# Editing an antibody interface against an LpdD-like domain

The starting design was an antibody Fv modelled against an LpdD-like chaperone-like domain-containing protein from Clostridia. Its heavy CDR-H2 lay across a partly hydrophobic helical surface, while the light chain met the beginning of a helix. All structures and effects on binding reported here were computed, not measured.

Target: METDNFWEIKKKLTFTEICVEVRRLGDDYHILVSGGECPHIGCTVLAIPRPSLDGSGKMSSTASVLNVTGHKDEEVCRYLAEKVSAGKKTTVVCTGGIHMDGITKEQIAEIVEAMRIIAGEIVDK

Starting design: VH: QVQLVQSGAEVKKPGSSVKVSCKASGYTLSDYFTHWVRQAPGQGLEWIGWILQLFDLIEYNEKFKGKATITADESTNTAYMELSSLRSEDTAVYYCARLSNDSEDQYWGQGTLVTVSS VL: DIQMTQSPSTLSASVGDRVTITCRSSQSLSYGNAKNFLEWYQQKPGKAPKLLIYKASNLASGVPARFSGSGSGTEFTLTISSLQPDDFATYYCFQNHYDSSTFGQGTKVEVK

This is the structural model for those sequences.
Amino acid sequence: METDNFWEIKKKLTFTEICVEVRRLGDDYHILVSGGECPHIGCTVLAIPRPSLDGSGKMSSTASVLNVTGHKDEEVCRYLAEKVSAGKKTTVVCTGGIHMDGITKEQIAEIVEAMRIIAGEIVDK
Amino acid sequence: QVQLVQSGAEVKKPGSSVKVSCKASGYTLSDYFTHWVRQAPGQGLEWIGWILQLFDLIEYNEKFKGKATITADESTNTAYMELSSLRSEDTAVYYCARLSNDSEDQYWGQGTLVTVSS
Amino acid sequence: DIQMTQSPSTLSASVGDRVTITCRSSQSLSYGNAKNFLEWYQQKPGKAPKLLIYKASNLASGVPARFSGSGSGTEFTLTISSLQPDDFATYYCFQNHYDSSTFGQGTKVEVK
Repeated sequence: METDNFWEIKKKLTFTEICVEVRRLGDDYHILVSGGECPHIGCTVLAIPRPSLDGSGKMSSTASVLNVTGHKDEEVCRYLAEKVSAGKKTTVVCTGGIHMDGITKEQIAEIVEAMRIIAGEIVDK
Repeated sequence: QVQLVQSGAEVKKPGSSVKVSCKASGYTLSDYFTHWVRQAPGQGLEWIGWILQLFDLIEYNEKFKGKATITADESTNTAYMELSSLRSEDTAVYYCARLSNDSEDQYWGQGTLVTVSS
Repeated sequence: DIQMTQSPSTLSASVGDRVTITCRSSQSLSYGNAKNFLEWYQQKPGKAPKLLIYKASNLASGVPARFSGSGSGTEFTLTISSLQPDDFATYYCFQNHYDSSTFGQGTKVEVK
């Protein structure tokens, strides 16, 4: 059931389907990412917004990561958490992961592009 | 205009280390795979590794694991490759490159000659 | 690691000759049933490599039509239909499909 406070985004790739479930908790977000050969919780990322350290005046975020499996699963969750936290100027938790070990560079590029699109959709909603 | 500009030639003694820089202009380096490739005098091209900084992904040729360290600095739009424990066999021209696998887009740095001699 | 083996290592030829270089991959470079992620590069002394062919058979912009690529899976061919003086160079196949990337050992095309 999709609502203003809960929806999902699905992106079909050539080798898997990525599912991102977004739950709004007040102004804050909880995001669940799944996909790959063996869906699982690989990490949990907390992102908190902050002004960028480069002096540009743009928003950025600070992430804290709790890994269950390995660093590769965390990269997609960290990306989403950081981008949404900076874009929405609020606290974001992202959990889950996408298994990327043993995949081709074409598959990696598909995941990267999908994550960019998904992050933009969440920020723009 | 996309451009990759590398640091200048280096002469090193065996056992030392070297760090080669690769500054990108005309695009955001962290959004693309940056490859490092070497070519010893009279020899073929040898792939060292790549970095995709956006997702903190790095991959090395097994031959260069423990030998090469690839990094990038988003604030300066620059990639780096460091070689440790240099030997005469490491004498080569080292290239950085942005290489697509799904299109004809490819951009090479001018190359950096590293000479290792006693 | 993926092995890429070119044949021959050196080729002597004359202007006007048809030149054929082969490249074999230890694993398939096919993706999505129709795409083969194999590239061909040309390199002249003192220069960075220049892309000729991408995805096995696509001619890069500005590359003369006498160059063509073919093959699929594990076996690929670069063909120069009528060798020109500018074509004496070293040619490399390259896979950028798997986590690691690999150049073939190179094929030097030289004057007979």

Numbering is sequential along each chain; antibody residues are marked heavy or light, and the rest are the target's. Heavy Leu54 and Phe55 rested against Tyr79, with the phenylalanine also reaching Glu75, Val76, Val112 and Met115. Lys105 lay among heavy Phe33, heavy Trp50 and CDR-L3, while Glu106 met heavy Asn101 and light Tyr31, Phe37 and His97.

## Candidate 1

Light Y31M + H97F + D99N + S100R was predicted to bind more weakly than the start. Light Tyr31 had hydrogen-bonded to Thr14 and Glu110, and light His97 to Glu106. Neither replacement side chain could supply such bonds, a possible cause, although no reliable pose emerged.

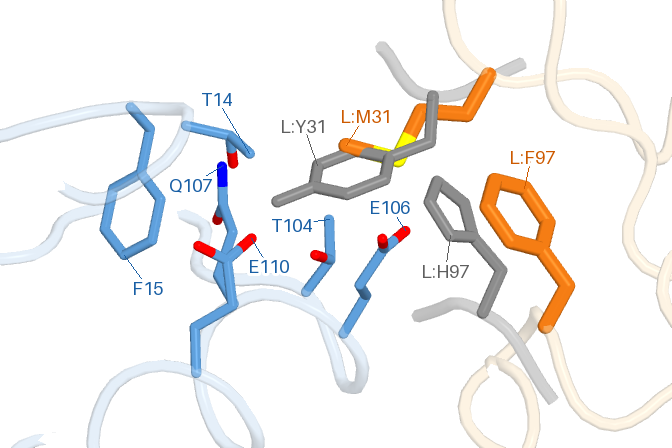
Light Y31M + H97F near target Thr14, Glu106 and Glu110, with old side chains gray, new ones orange and target residues blue. Here and below, any dashes link polar atoms that lie close in one sampled model; the description keeps to bonds found in a majority of the models.

## Candidate 2

Heavy D56N + Q106S with light H97G ranked better and became the running best. In CDR-H2, heavy Asp56 had faced the like charge of Glu75; neutral asparagine hydrogen-bonded to it instead, plausibly relieving repulsion. Light Gly97 kept the backbone hydrogen bond to Lys105, and light Lys35 gained a salt bridge with Glu106. Heavy position 106 stayed off the interface. No edit was isolated.

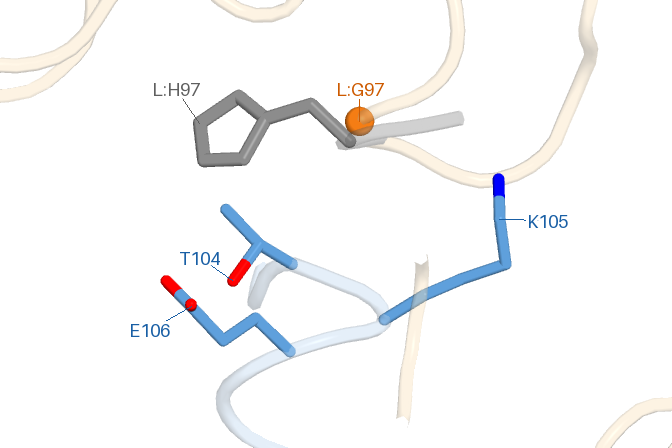
Light H97G beside target Thr104, Lys105 and Glu106.

## Candidate 3

Heavy F33A + L52K + F55I with light Y31P was a far poorer predicted binder and could not be placed reliably. The edits removed aromatic rings from Lys105, the Val76 patch and Thr104, and put a charge near Ile108 and Val112. Any of these might have been costly.

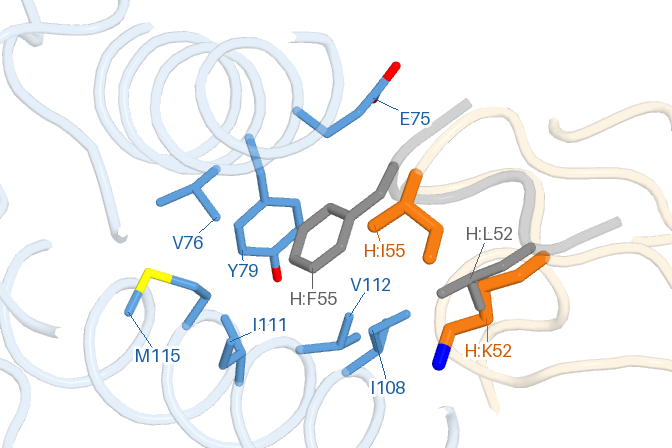
Heavy F55I + L52K near target Val76, Ile108 and Val112.

## Candidate 4

Light Y31F ranked worse than the running best. This CDR-L1 ring still lay against Thr104, but without its hydroxyl it neither hydrogen-bonded to nor touched Gln107. The backbone bond between light Gly97 and Lys105 also disappeared. The polar tip therefore seemed useful in this pose.

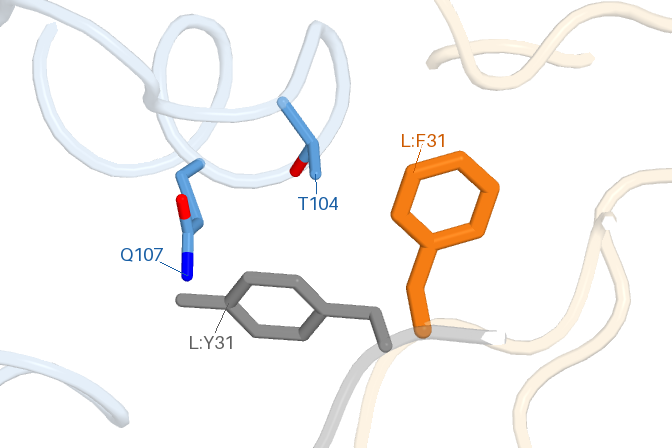
Light Y31F beside target Thr104 and Gln107.

## Candidate 5

Heavy F33L + L57I with light K35Y + G97Q was computed to be strongly unfavorable. Light Lys35 gave up the charge that had paired with Glu106, and both heavy edits reshaped side chains lying against Ile108. Without a trustworthy pose, the cause remained open.

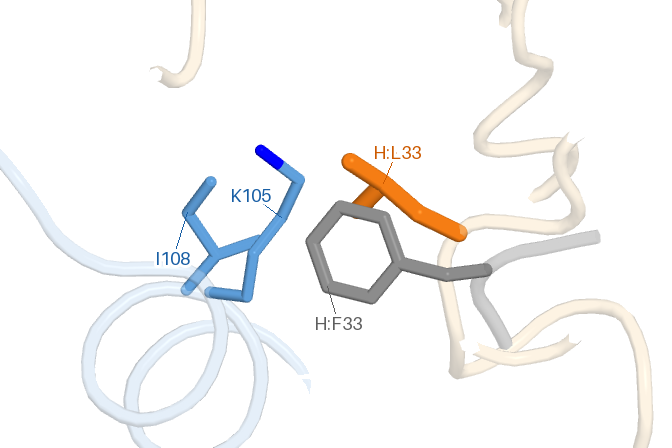
Heavy F33L beside target Lys105 and Ile108.

## Candidate 6

Heavy D31G + F55P with light Y98E + S101R was predicted to bind much more weakly, and its placement was uncertain. Heavy Asp31 had formed a salt bridge with Arg116, and light Tyr98 had covered Ile103 and Thor104's side of the loop. Both side chains were lost along with the heavy Phe55 ring, while arginine brought positive charge near Lys105.

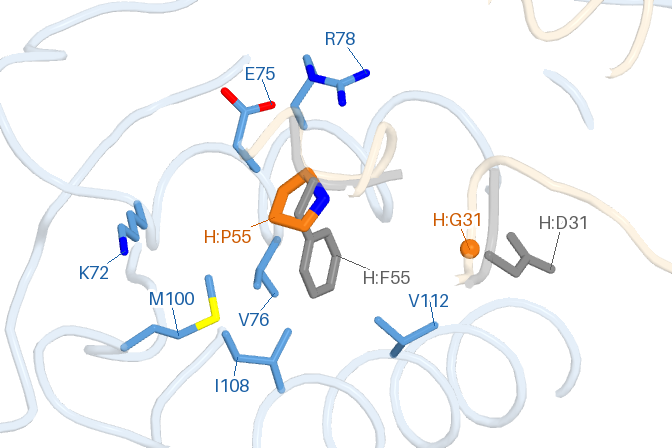
Heavy F55P + D31G, laid onto the earlier design's pose, near target Glu75, Val76, Met100 and Val112.

## Candidate 7

Heavy L52P alone ranked far worse, leaving no dependable pose. The leucine had only grazed Ile108 and Val112, so lost contacts hardly explained the result. Proline restricts the backbone and may have distorted CDR-H2.

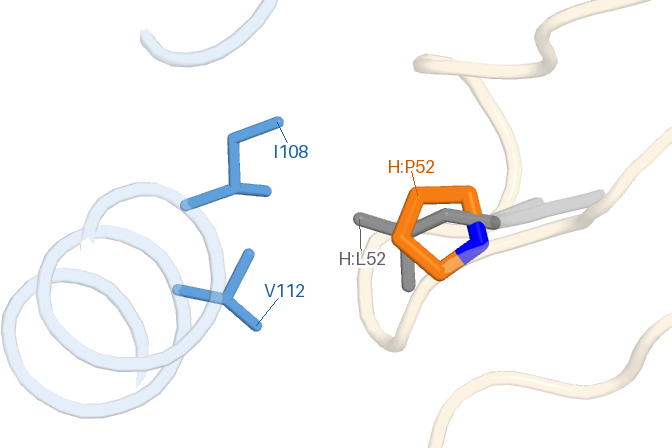
Heavy L52P near target Ile108 and Val112.

## Candidate 8

Heavy D31N + L57F with light Y31W gave a much poorer predicted binder with no settled position. Asparagine could not keep the salt bridge to Arg116. The larger rings may also have fitted badly where heavy Leu57 had met Lys72 and Ile108, and light Tyr31 had met Thr104 and Gln107.

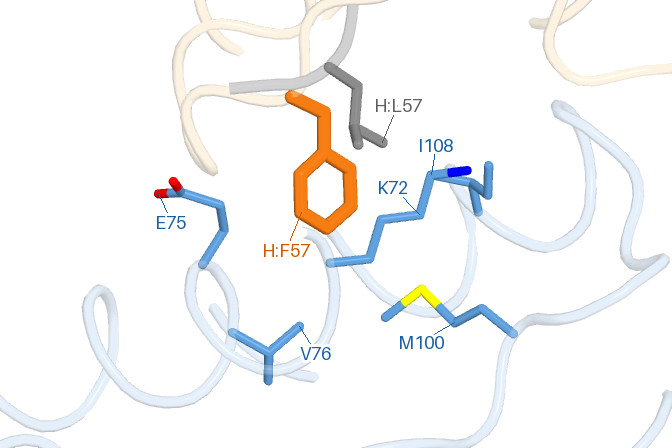
Heavy L57F near target Lys72 and Ile108.

## Candidate 9

Heavy F55W with light F37L + G97E + Y98Q was computed to be highly unfavorable. Tryptophan may have crowded the patch around Val76 and Ile111, while the light chain lost rings that had rested on Thr104. The pose was too uncertain to test either explanation.

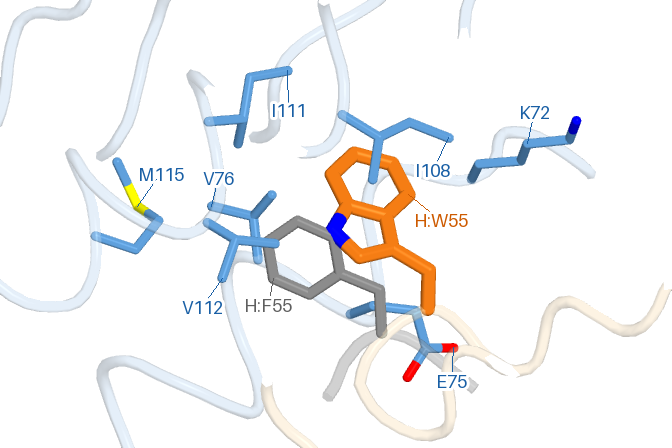
Heavy F55W near target Val76, Ile111 and Val112.

## Candidate 10

Heavy F33W + W50E + F55L with light F37Q ranked far worse and could not be positioned with confidence. Heavy Phe33 and Trp50 had both lain against Lys105. Glutamate might attract that lysine, but could not replace an aromatic face along its hydrocarbon stem. The other edits prevented a firm attribution.

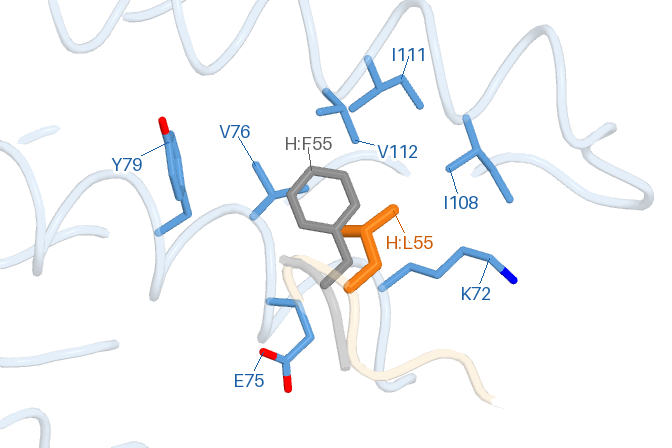
Heavy F55L near target Glu75, Val76, Ile111 and Val112.

## Candidate 11

Light F37Y was predicted to bind much more tightly and became the running best. The CDR-L1 ring kept its contact with Thr104 and now also lay against Glu106 and hydrogen-bonded to it. Since only a hydroxyl had been added, the gain probably came from giving that carboxylate a well-placed donor without sacrificing packing.

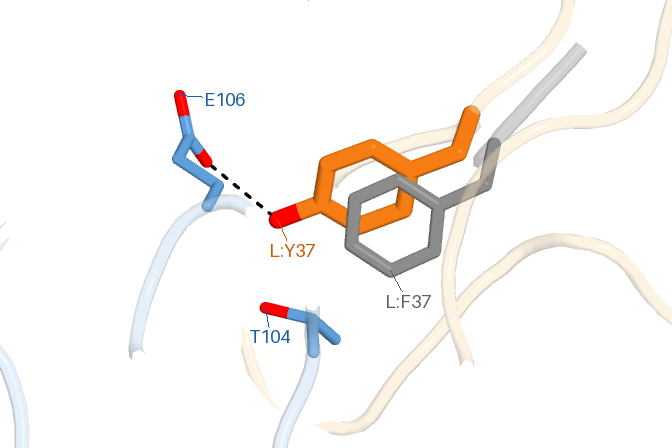
Light F37Y beside target Thr104 and Glu106.

## Candidate 12

Heavy L54V + S106G with light N33D + A34G was a better predicted binder and was carried forward. Heavy Val54 retained the leucine's contacts with Tyr79 and Val112, neither glycine engaged the target, and light Asp33 brought a like charge near Glu106. These contacts did not explain the gain. Elsewhere, light Asp99 and Ser101 gained hydrogen bonds to Lys105, while light Tyr98 lost its own.

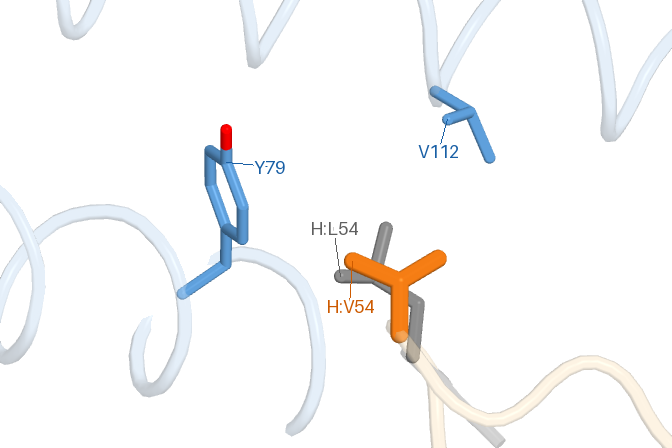
Heavy L54V beside target Tyr79 and Val112.

## Candidate 13

Heavy D31Y + F33I + F55L ranked worse than the running best. In CDR-H1, heavy Tyr31 added a hydrogen bond to Tyr79 and packing against Tyr79 and Arg116. However, heavy Ile33 no longer reached Ile108, and heavy Leu55 lost Val76 and Ile111. The thinner hydrophobic packing may have outweighed the new contacts.

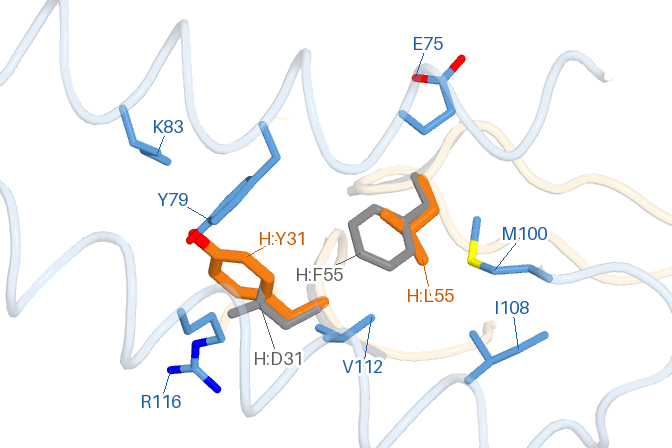
Heavy F55L + D31Y near target Glu75, Tyr79, Val112 and Arg116.

## Candidate 14

Heavy D31Y + Y32H + N101A with light S100T was computed to be favorable and became the running best. Heavy Tyr31 made the same contacts as in candidate 13, now with both phenylalanines intact. Heavy His32 stayed clear of the target, heavy Ala101 largely withdrew from Glu106, and light Thr100 only brushed Lys105. The tyrosine was the likeliest contributor, though it was never tested alone.

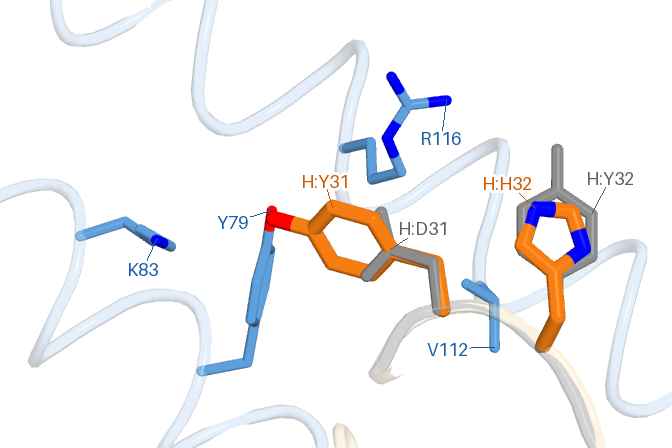
Heavy D31Y + Y32H near target Tyr79, Val112 and Arg116.

## Candidate 15

With light N96R, the design was predicted to bind far more weakly. The CDR-L3 asparagine had hydrogen-bonded to Lys105, whereas arginine scarcely reached it. The bond from light Ser101 to Lys105 and the salt bridge from light Lys35 to Glu106 also vanished. A bulky cation probably suited this lysine-binding site poorly.

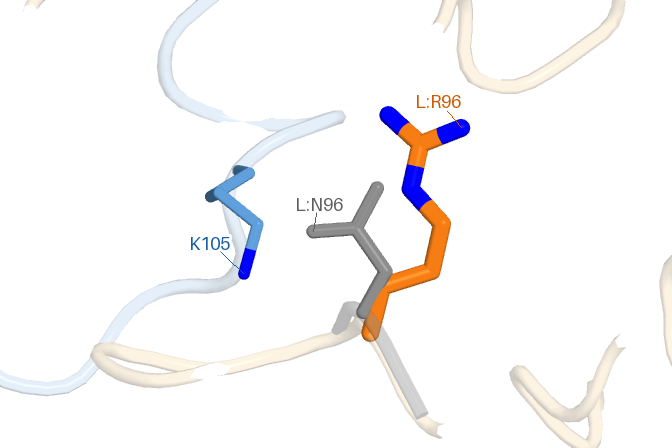
Light N96R beside target Lys105.

## Candidate 16

Heavy Y31E + D102G with light G97L + S101A ranked worse. Heavy Glu31 lost the tyrosine's hold on Tyr79 and only skimmed Val112 and Arg116, while light Ala101 could not hydrogen-bond to Lys105. Light Leu97 added contact with Thr104, but the light Lys35 salt bridge disappeared. The losses apparently dominated.

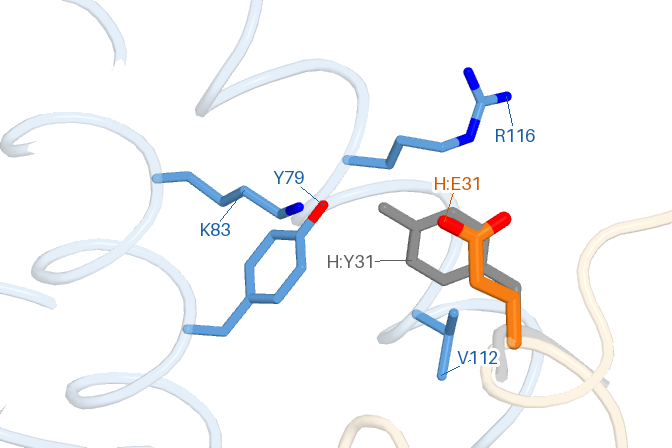
Heavy Y31E near target Tyr79, Val112 and Arg116.

## The final design and the target's preferences

Candidate 14 was the best overall, ranking far better than the start, with a confidently modelled interface. It carried heavy D31Y + Y32H + L54V + D56N + N101A + Q106G and light N33D + A34G + F37Y + H97G + S100T.

Final design: VH: QVQLVQSGAEVKKPGSSVKVSCKASGYTLSYHFTHWVRQAPGQGLEWIGWILQVFNLIEYNEKFKGKATITADESTNTAYMELSSLRSEDTAVYYCARLSADSEDGYWGQGTLVTVSS VL: DIQMTQSPSTLSASVGDRVTITCRSSQSLSYGDGKNYLEWYQQKPGKAPKLLIYKASNLASGVPARFSGSGSGTEFTLTISSLQPDDFATYYCFQNGYDTSTFGQGTKVEVK

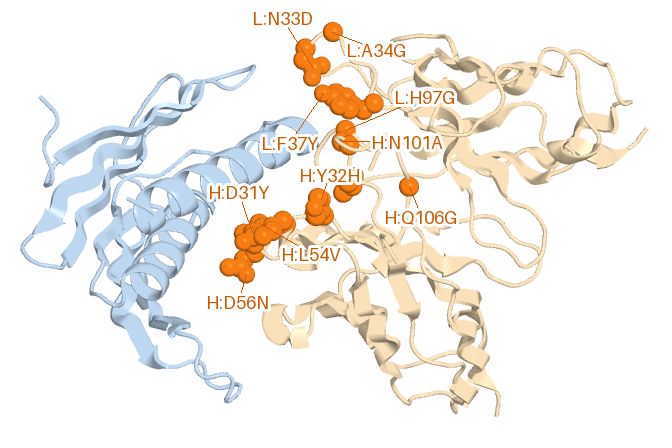
The final complex, with the target pale blue, the binder pale orange and side chains differing from the start as orange spheres.

Around Lys105, the predictions favored aromatic packing from heavy Phe33 and Trp50, neutral hydrogen-bonding side chains at light 96 and 101, and a backbone bond from light 97. Glu106 was best served by donors and cations: light Tyr37, the clearest isolated gain, alongside light Lys35 and Lys55. Beside Thr104, tyrosine was preferred to phenylalanine at light 31.

On the helical surface, the predictions favored phenylalanine at heavy 55 against Val76, Met100, Ile111 and Val112, with aliphatic side chains at heavy 54 and 57. They also favored tyrosine at heavy 31 against Tyr79 and neutral asparagine at heavy 56 facing Glu75, although these preferences rested on combined edits. The changes to avoid were arginine at light 96, proline at heavy 52 and, less certainly, any replacement of heavy Phe33 or Phe55.